Redesigning a nanobody against a PepSY domain protein

The target is a PepSY domain-containing protein from Methylobacterium: MTPRETGQIPPTALADGRVGADWMPAAEIRQRLLDTGYTSVTELKPDDGLWDGKGIKNGMEVRFHVDPRTGAMLSERADD

The starting binder is a nanobody, numbered sequentially along its chain: QVQLVETGGGSVQAGDSLTLSCAASERLFNITRVGWYRQVPGKEREPVAALYLLIDRTNYADSVEGRFTISRDNAKNTMYLRMSSLKPEDTAVYYCAAKEITSFSKDYSYWGQGTQVTVSS

The two are predicted to dock like this:
Amino acid sequence: MTPRETGQIPPTALADGRVGADWMPAAEIRQRLLDTGYTSVTELKPDDGLWDGKGIKNGMEVRFHVDPRTGAMLSERADD
Amino acid sequence: QVQLVETGGGSVQAGDSLTLSCAASERLFNITRVGWYRQVPGKEREPVAALYLLIDRTNYADSVEGRFTISRDNAKNTMYLRMSSLKPEDTAVYYCAAKEITSFSKDYSYWGQGTQVTVSS
């Protein structure tokens, strides 16, 4: 790993973008989202120990966090 | 109005151990990540350790791995940083931080005010 000094940027967390062996796979998460009213999932990635992503729901772009072990929706926020 | 308060800082000798505590002013629900950061005057805050609560995984900066341990006690609403084999270069102000699951910001949601750790050779 190589830390980079970036003078004016706020401190970042030690990133954890690894999918754990006990995580519900991305394909299953995507399908669950489509089954619950998303018309598309435009981004889905591991971040902060969560499934983090974006999709379209009710015609609006929505950000979400999903529990990686249970598949539960933890938060949703419509973007502007 | 959650406030984080660090305690346990002080002056120690190289090779000593020290445990920092971070207490929240009220019970924290829906937290995905807690962390410890440190800052030397004139430099940017740097990450030290992180605990990802939903998956119970820890990450450490290379410079402290094997010497520092982050943990928490849910019953006491407190997290800890156990520091062993301290070196003079560990001298810094240490901050705790917590991020809400509902936050989509890259920044932590709450920060403490810091506690000084000084390690003399």
């Amino acid at each position: 790993m190589t830390p980079r000094e970036t003078g004016q940027i706020p401190p970042t967390a030690l990133a954890d973008g690894r999918v754990g062996a006990d995580w519900m796979p991305a394909a299953e998460i995507r399908q669950r989202l489509l089954d619950t009213g998303y018309t598309s999932v435009t981004e889905l990635k591991p971040d902060d120990g969560l499934w983090d992503g974006k999709g379209i729901k009710n015609g609006m772009e929505v950000r979400f966090h999903v529990d990686p072990r249970t598949g539960a929706m933890l938060s949703e926020r419509a973007d502007d | 109005q959650v406030q984080l308060v660090e305690t346990g800082g002080g002056s120690v000798q190289a090779g000593d151990s020290l445990t920092l505590s971070c207490a929240a002013s009220e019970r924290l629900f829906n937290i995905t990540r807690v962390g410890w950061y440190r800052q030397v005057p004139g430099k940017e805050r740097e990450p030290v350790a992180a605990l990802y609560l939903l998956i119970d995984r820890t990450n450490y900066a290379d410079s402290v791995e094997g010497r520092f341990t982050i943990s928490r006690d849910n019953a006491k609403n407190t997290m800890y940083l156990r520091m062993s084999s301290l070196k003079p270069e560990d001298t810094a102000v240490y901050y705790c931080a917590a991020k809400e699951i509902t936050s989509f910001s890259k920044d932590y949601s709450y920060w403490g005010q810091g506690t000084q750790v000084t390690v003399s050779s």

Every structure and every effect on binding described here is computed, not measured.

Suppose Y52G+R57K were introduced into the binder's CDR2 loop. What would happen to binding? It would probably weaken, so the starting design remains the template. There, Y52 rests against the target's D16 and D48 and hydrogen-bonds to its L14 backbone, while R57 forms a salt bridge with D16. The mutant cannot be placed reliably on the target. Lysine keeps the positive charge whereas glycine removes a whole side chain, which makes Y52G the likelier cause.

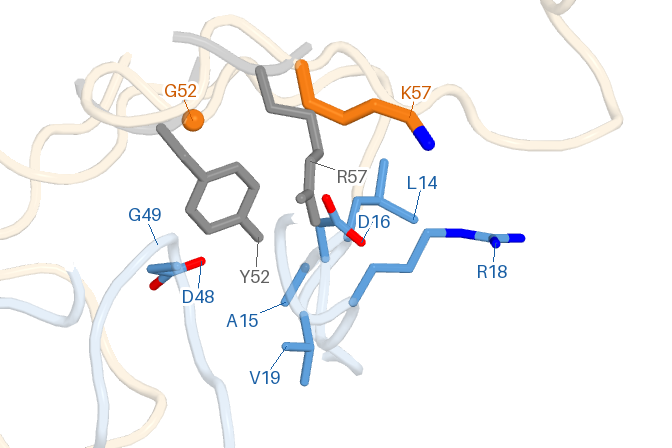
Y52G+R57K near target L14, D16, R18 and D48, with old side chains in gray, new ones in orange and target residues in blue. Dashes in these pictures mark polar contacts in a single prediction; the discussion ignores those that don't recur across predictions.

Tighter or looser binding after I55Y+F104K? Looser, by prediction. The template's I55 touches target W23 and G49, and F104, in CDR3, lies against the target's strands at R63, F64, H65 and R77. No convincing bound structure emerges for the mutant. Tyrosine may be too bulky for the first site, or the arginines at the second may repel lysine.

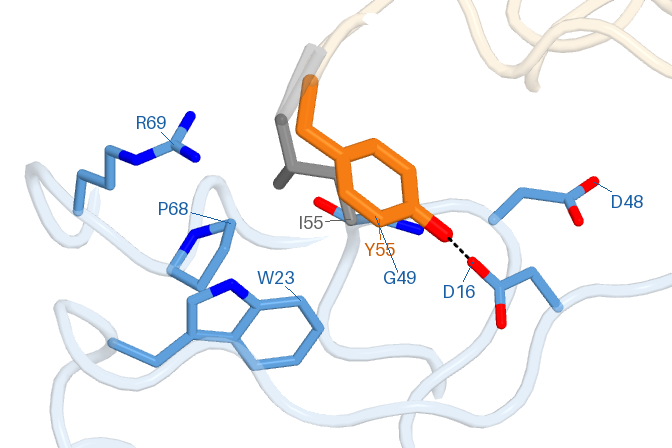
I55Y beside target W23, G49, P68 and R69.

Would ordering I101G+T102Q give me a better binder? No, a far worse one is predicted. The binder's I101 packs against target L74 and makes a backbone hydrogen bond to H65, while T102 meets target S75. The mutant's position is uncertain, but glycine would remove hydrophobic contact and could loosen the loop, and glutamine may fit poorly next door.

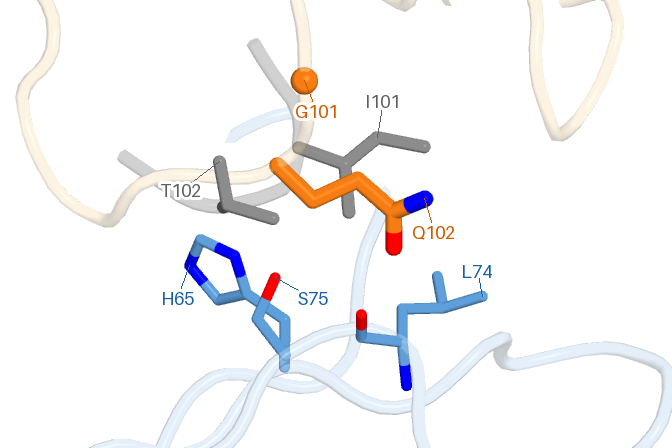
I101G+T102Q with target H65, L74 and S75.

What's the binding verdict on L54V+T102S? Favorable: stronger predicted binding, and this mutant becomes the template. V54 keeps leucine's contact with target L50 and adds L74, suggesting that a compact hydrophobic side chain suits these strand leucines. S102 only grazes target S75 and R77, but its neighbor I101 gains a backbone hydrogen bond to S75. Hydrogen bonds to target D48 and R18 disappear elsewhere, and neither change can claim the net gain alone.

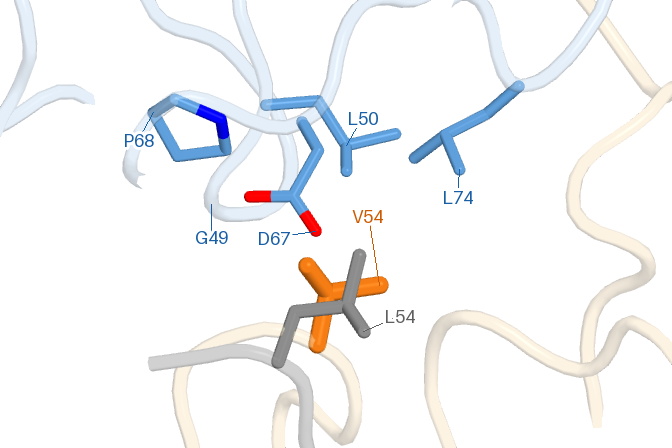
L54V among target L50, D67 and L74.

Suppose the binder carried K99L+S103M. What would happen to binding? It would probably weaken sharply. K99 forms a salt bridge with target D48, which leucine cannot do, while S103 merely brushes target H65. Losing the charge pair is the natural explanation, though there is no dependable model of this complex and methionine may contribute.

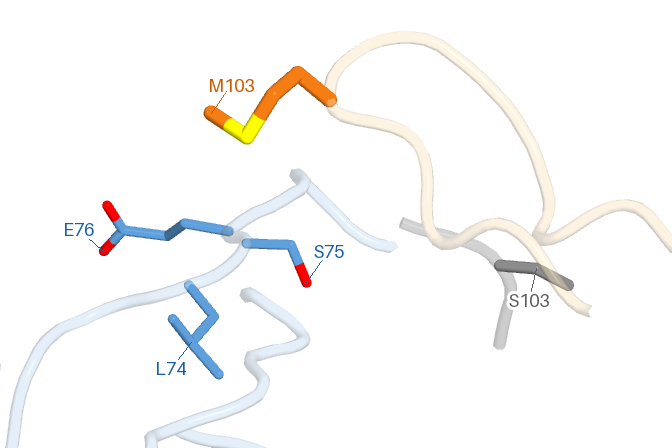
S103M near target L74, S75 and E76, with the mutant laid onto the template's pose.

Tighter or looser after T32V+Y108I? Tighter in the model, and both changes carry forward. In CDR1, T32 hardly reaches target D48 and L50, whereas V32 packs against both. Swapping a hydroxyl for a methyl plausibly suits the nearby leucine. In CDR3, a glancing contact between Y108 and target A13 gives way to packing between I108 and target I9. Elsewhere, target S75 loses its hydrogen bond with binder I101 but gains contact with F104.

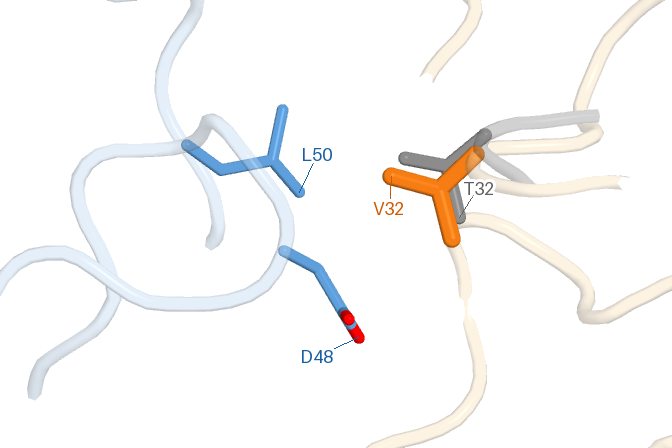
T32V next to target D48 and L50.

Would ordering Y52L+R57K+D107E give me a better binder than I have now? Yes, the prediction is a better binder, and it becomes the template. L52 gives up tyrosine's hydrogen bonds to the target backbone at L14 and A15, but sits against D16 and D48. K57 keeps the salt bridge to target D16 and packs against it, without arginine's close approach to the like-charged target R18. E107 makes no lasting contact. Reduced repulsion may help, and the result suggests that glycine was the trouble in Y52G+R57K, although no change is tested alone.

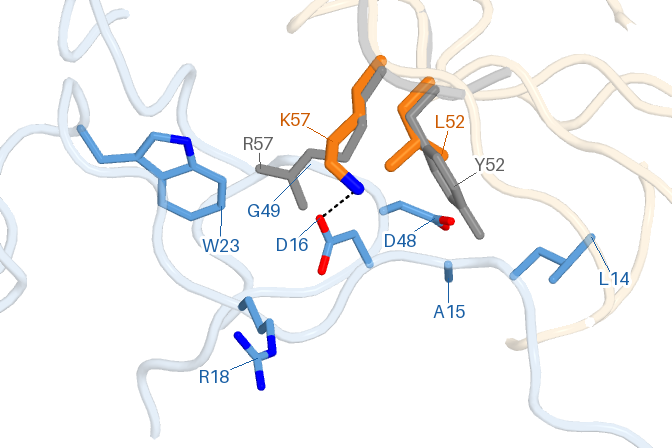
Y52L+R57K near target L14, A15, D16, R18 and D48.

What's the verdict on F29L+E100K? Indifferent: no real change in predicted binding, so the template stays. Neither binder position holds a contact with the target before or after, which probably explains why even a charge reversal goes unnoticed.

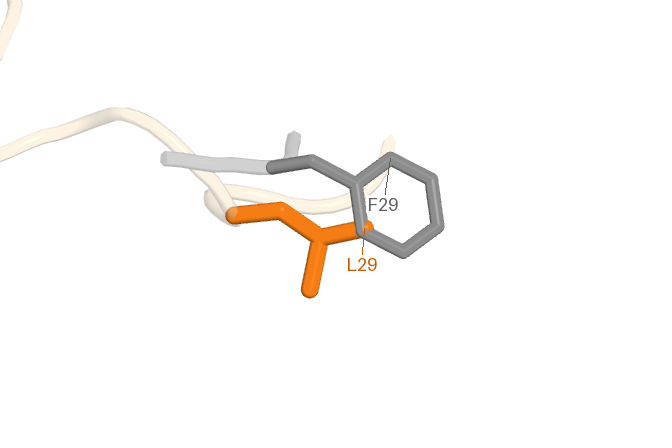
F29L, with no target residue close enough to draw.

Suppose N30G+V34I+S109D were introduced. How would binding respond? Probably with little change at all, and the mutant is set aside. These positions belong to CDR1 and CDR3, yet neither the old nor the new residues engage the target steadily. Being in a binding loop does not put a residue in the interface.

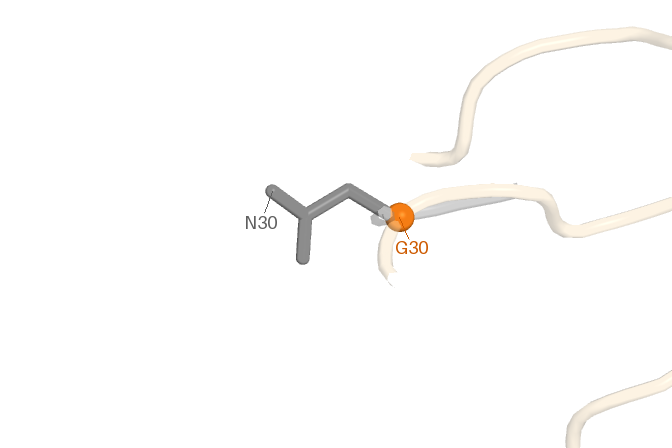
N30G, with no target residue in drawing range.

Tighter or looser after V54R+S102H+F104E? Much looser, according to the prediction. The new contacts look attractive: R54 forms a salt bridge with target D67, H102 leans on target R77, and E104 pairs with target R63. But phenylalanine's broad contact across the strands is gone, the binder shifts, and its V32 and I101 lose their packing on target L50 and L74, respectively. The added charge pairs apparently cannot replace that close fit.

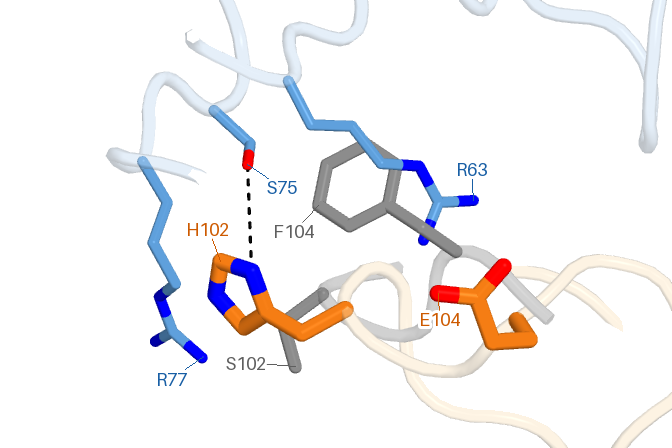
S102H+F104E near target R63, S75 and R77, with the old binder laid onto the new pose.

Would ordering N30G+S109D get me a better binder? No, an equivalent one is expected. Both positions again lack stable contact with the target, and leaving out V34I makes no evident difference.

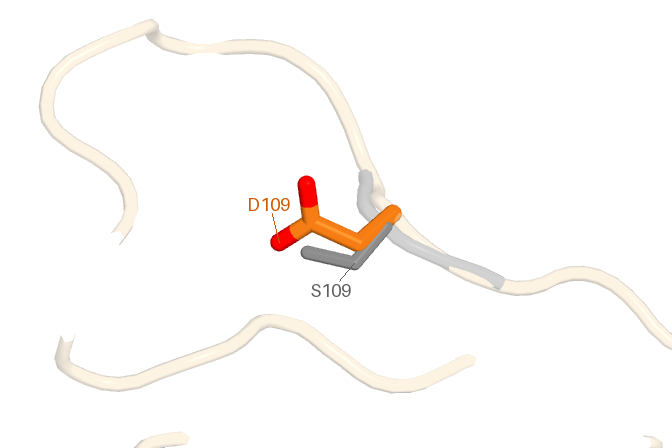
S109D, with no target residue near enough to show.

What's the binding verdict on N30G+E100K? Indifferent: computed binding stays about level. Binder position 100 lies between K99 and I101, which both contact the target, yet neither glutamate nor lysine finds a steady partner there. Nor does either residue at position 30.

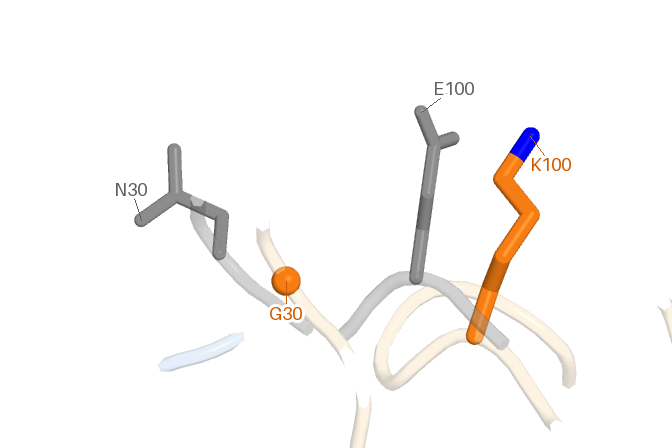
N30G+E100K, with the target too distant to draw.

Suppose the template took on V34I+E100K. What would binding do? It would likely stay much the same. A slightly larger side chain in CDR1 and a reversed charge in CDR3 create no persistent contact with the target and remove none.

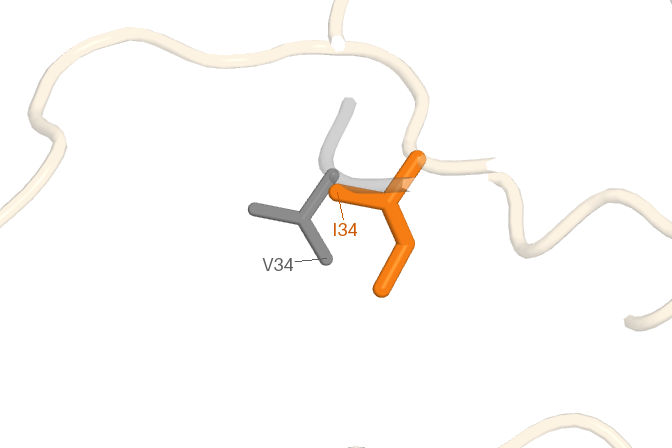
V34I, with no target residue close enough to appear.

Tighter or looser after F29L+N30G? Neither, really, in the prediction, so the template is unchanged. Trimming these adjacent CDR1 side chains seems to cost little because neither has a steady hold on the target.

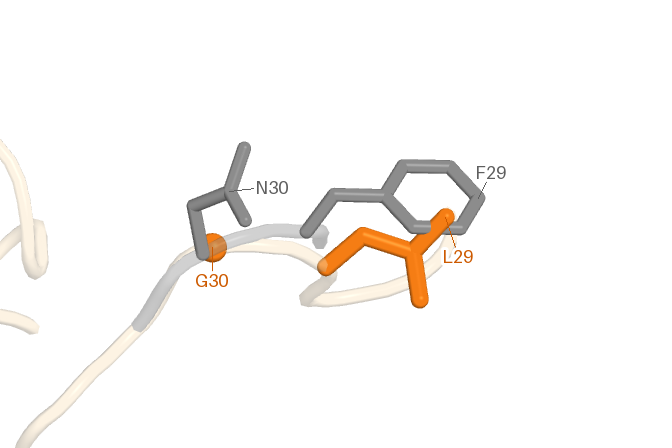
F29L+N30G, with the old binder laid onto the new pose and no target residue in range.

Would ordering L52F+I55V+S103K give me a better binder? No, a worse one is predicted. F52 touches target D16 and D48 just as leucine does. V55 keeps the backbone hydrogen bond to target R69 but trades contact with P68 for W23, and K103 only skims target H65. Elsewhere, binder N59 loses its hydrogen bond to the target's L14 backbone, while binder K106 gains a salt bridge with target D47. These mixed exchanges do not clearly explain the decline.

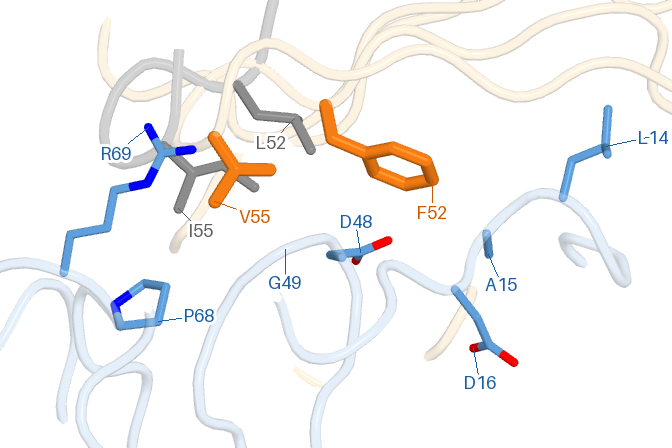
L52F+I55V near target D16, D48, G49, P68 and R69.

What's the verdict on I101H+F104Q? Unfavorable: far weaker predicted binding. H101 rests against target H65, but without isoleucine's backbone hydrogen bond to it or its packing on L74. Q104 keeps none of phenylalanine's contacts, and the binder moves. As with the earlier changes at these positions, the inference is that the target's strands prefer substantial hydrophobic side chains.

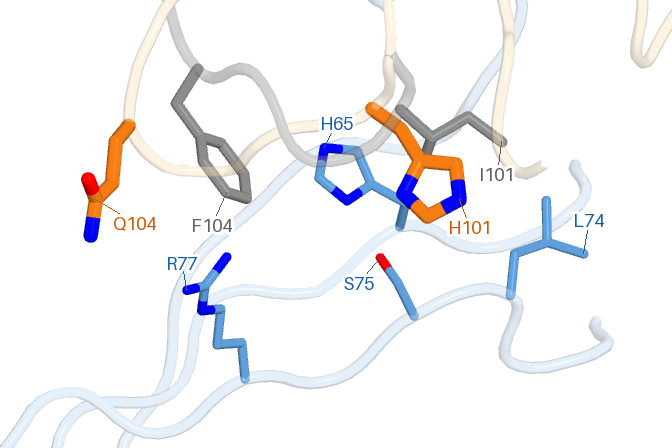
I101H+F104Q near target H65, L74, S75 and R77, with the old binder laid onto the new pose.

Suppose I55D+K99R were introduced. What would happen to binding? It would probably weaken a great deal. R99 preserves the salt bridge to target D48 and adds one to D47. D55, however, scarcely meets target R69, losing isoleucine's backbone hydrogen bond there and its packing on G49, P68 and R69. Binder V54 also loses touch with target L74. A charge in place of the well-packed isoleucine seems the likelier problem, though arginine is not cleared.

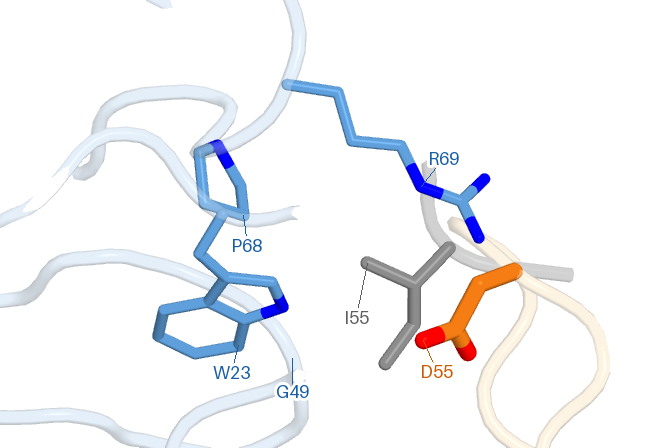
I55D beside target W23, G49, P68 and R69.

Tighter or looser after V34I+S109D? Neither, as far as the model can tell. Both binder positions remain without a lasting target contact, and the changes are not kept.

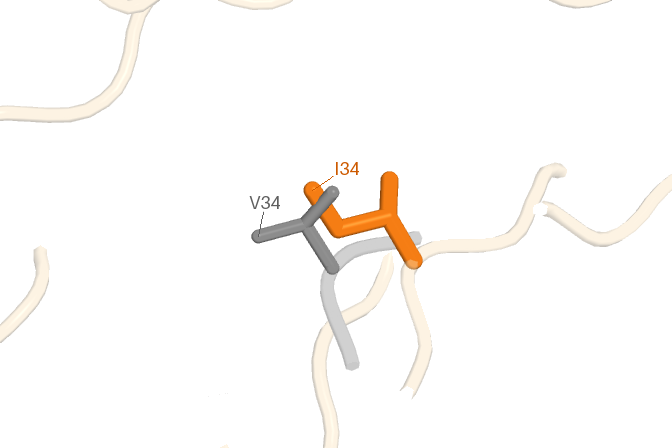
V34I, with no target residue within drawing distance.

The best design overall is the template reached with Y52L+R57K+D107E, which also carries L54V+T102S and T32V+Y108I. It is predicted to bind far better than the starting nanobody, with moderate confidence in the modelled interface.

Its sequence is: QVQLVETGGGSVQAGDSLTLSCAASERLFNIVRVGWYRQVPGKEREPVAALLLVIDKTNYADSVEGRFTISRDNAKNTMYLRMSSLKPEDTAVYYCAAKEISSFSKEISYWGQGTQVTVSS

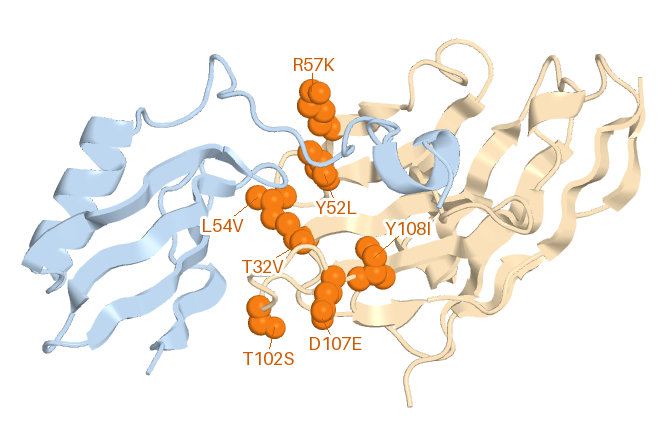
The final complex, with the target in pale blue, the binder in pale orange and side chains that differ from the start as orange spheres.

What does this target want from a binder? The predictions favor hydrophobic packing across its strands. Binder F104 spreads an aromatic ring over target R63, F64, H65, S75 and R77, while I101 covers target L74 and hydrogen-bonds through its backbone to H65. Compact valines at binder positions 32 and 54 meet target L50, and I55 fits against the target loops at G49, P68 and R69.

Around the target's acidic loop residues, the predictions favor positive partners: binder R33 and K99 for D48, and K57 for D16, with the leucine at binder position 52 touching both aspartates. Binder P47, A50 and N59 gather around target L14, although none of them, nor R33, is varied here.

The changes to avoid, all judged in combinations, are putting polar or charged residues at binder positions 55, 101 or 104, cutting 52 or 101 down to glycine, and removing the charge at 99. Changes tried at 29, 30, 34, 100 and 109 make little predicted difference. In these models, extra salt bridges do not make up for lost hydrophobic packing.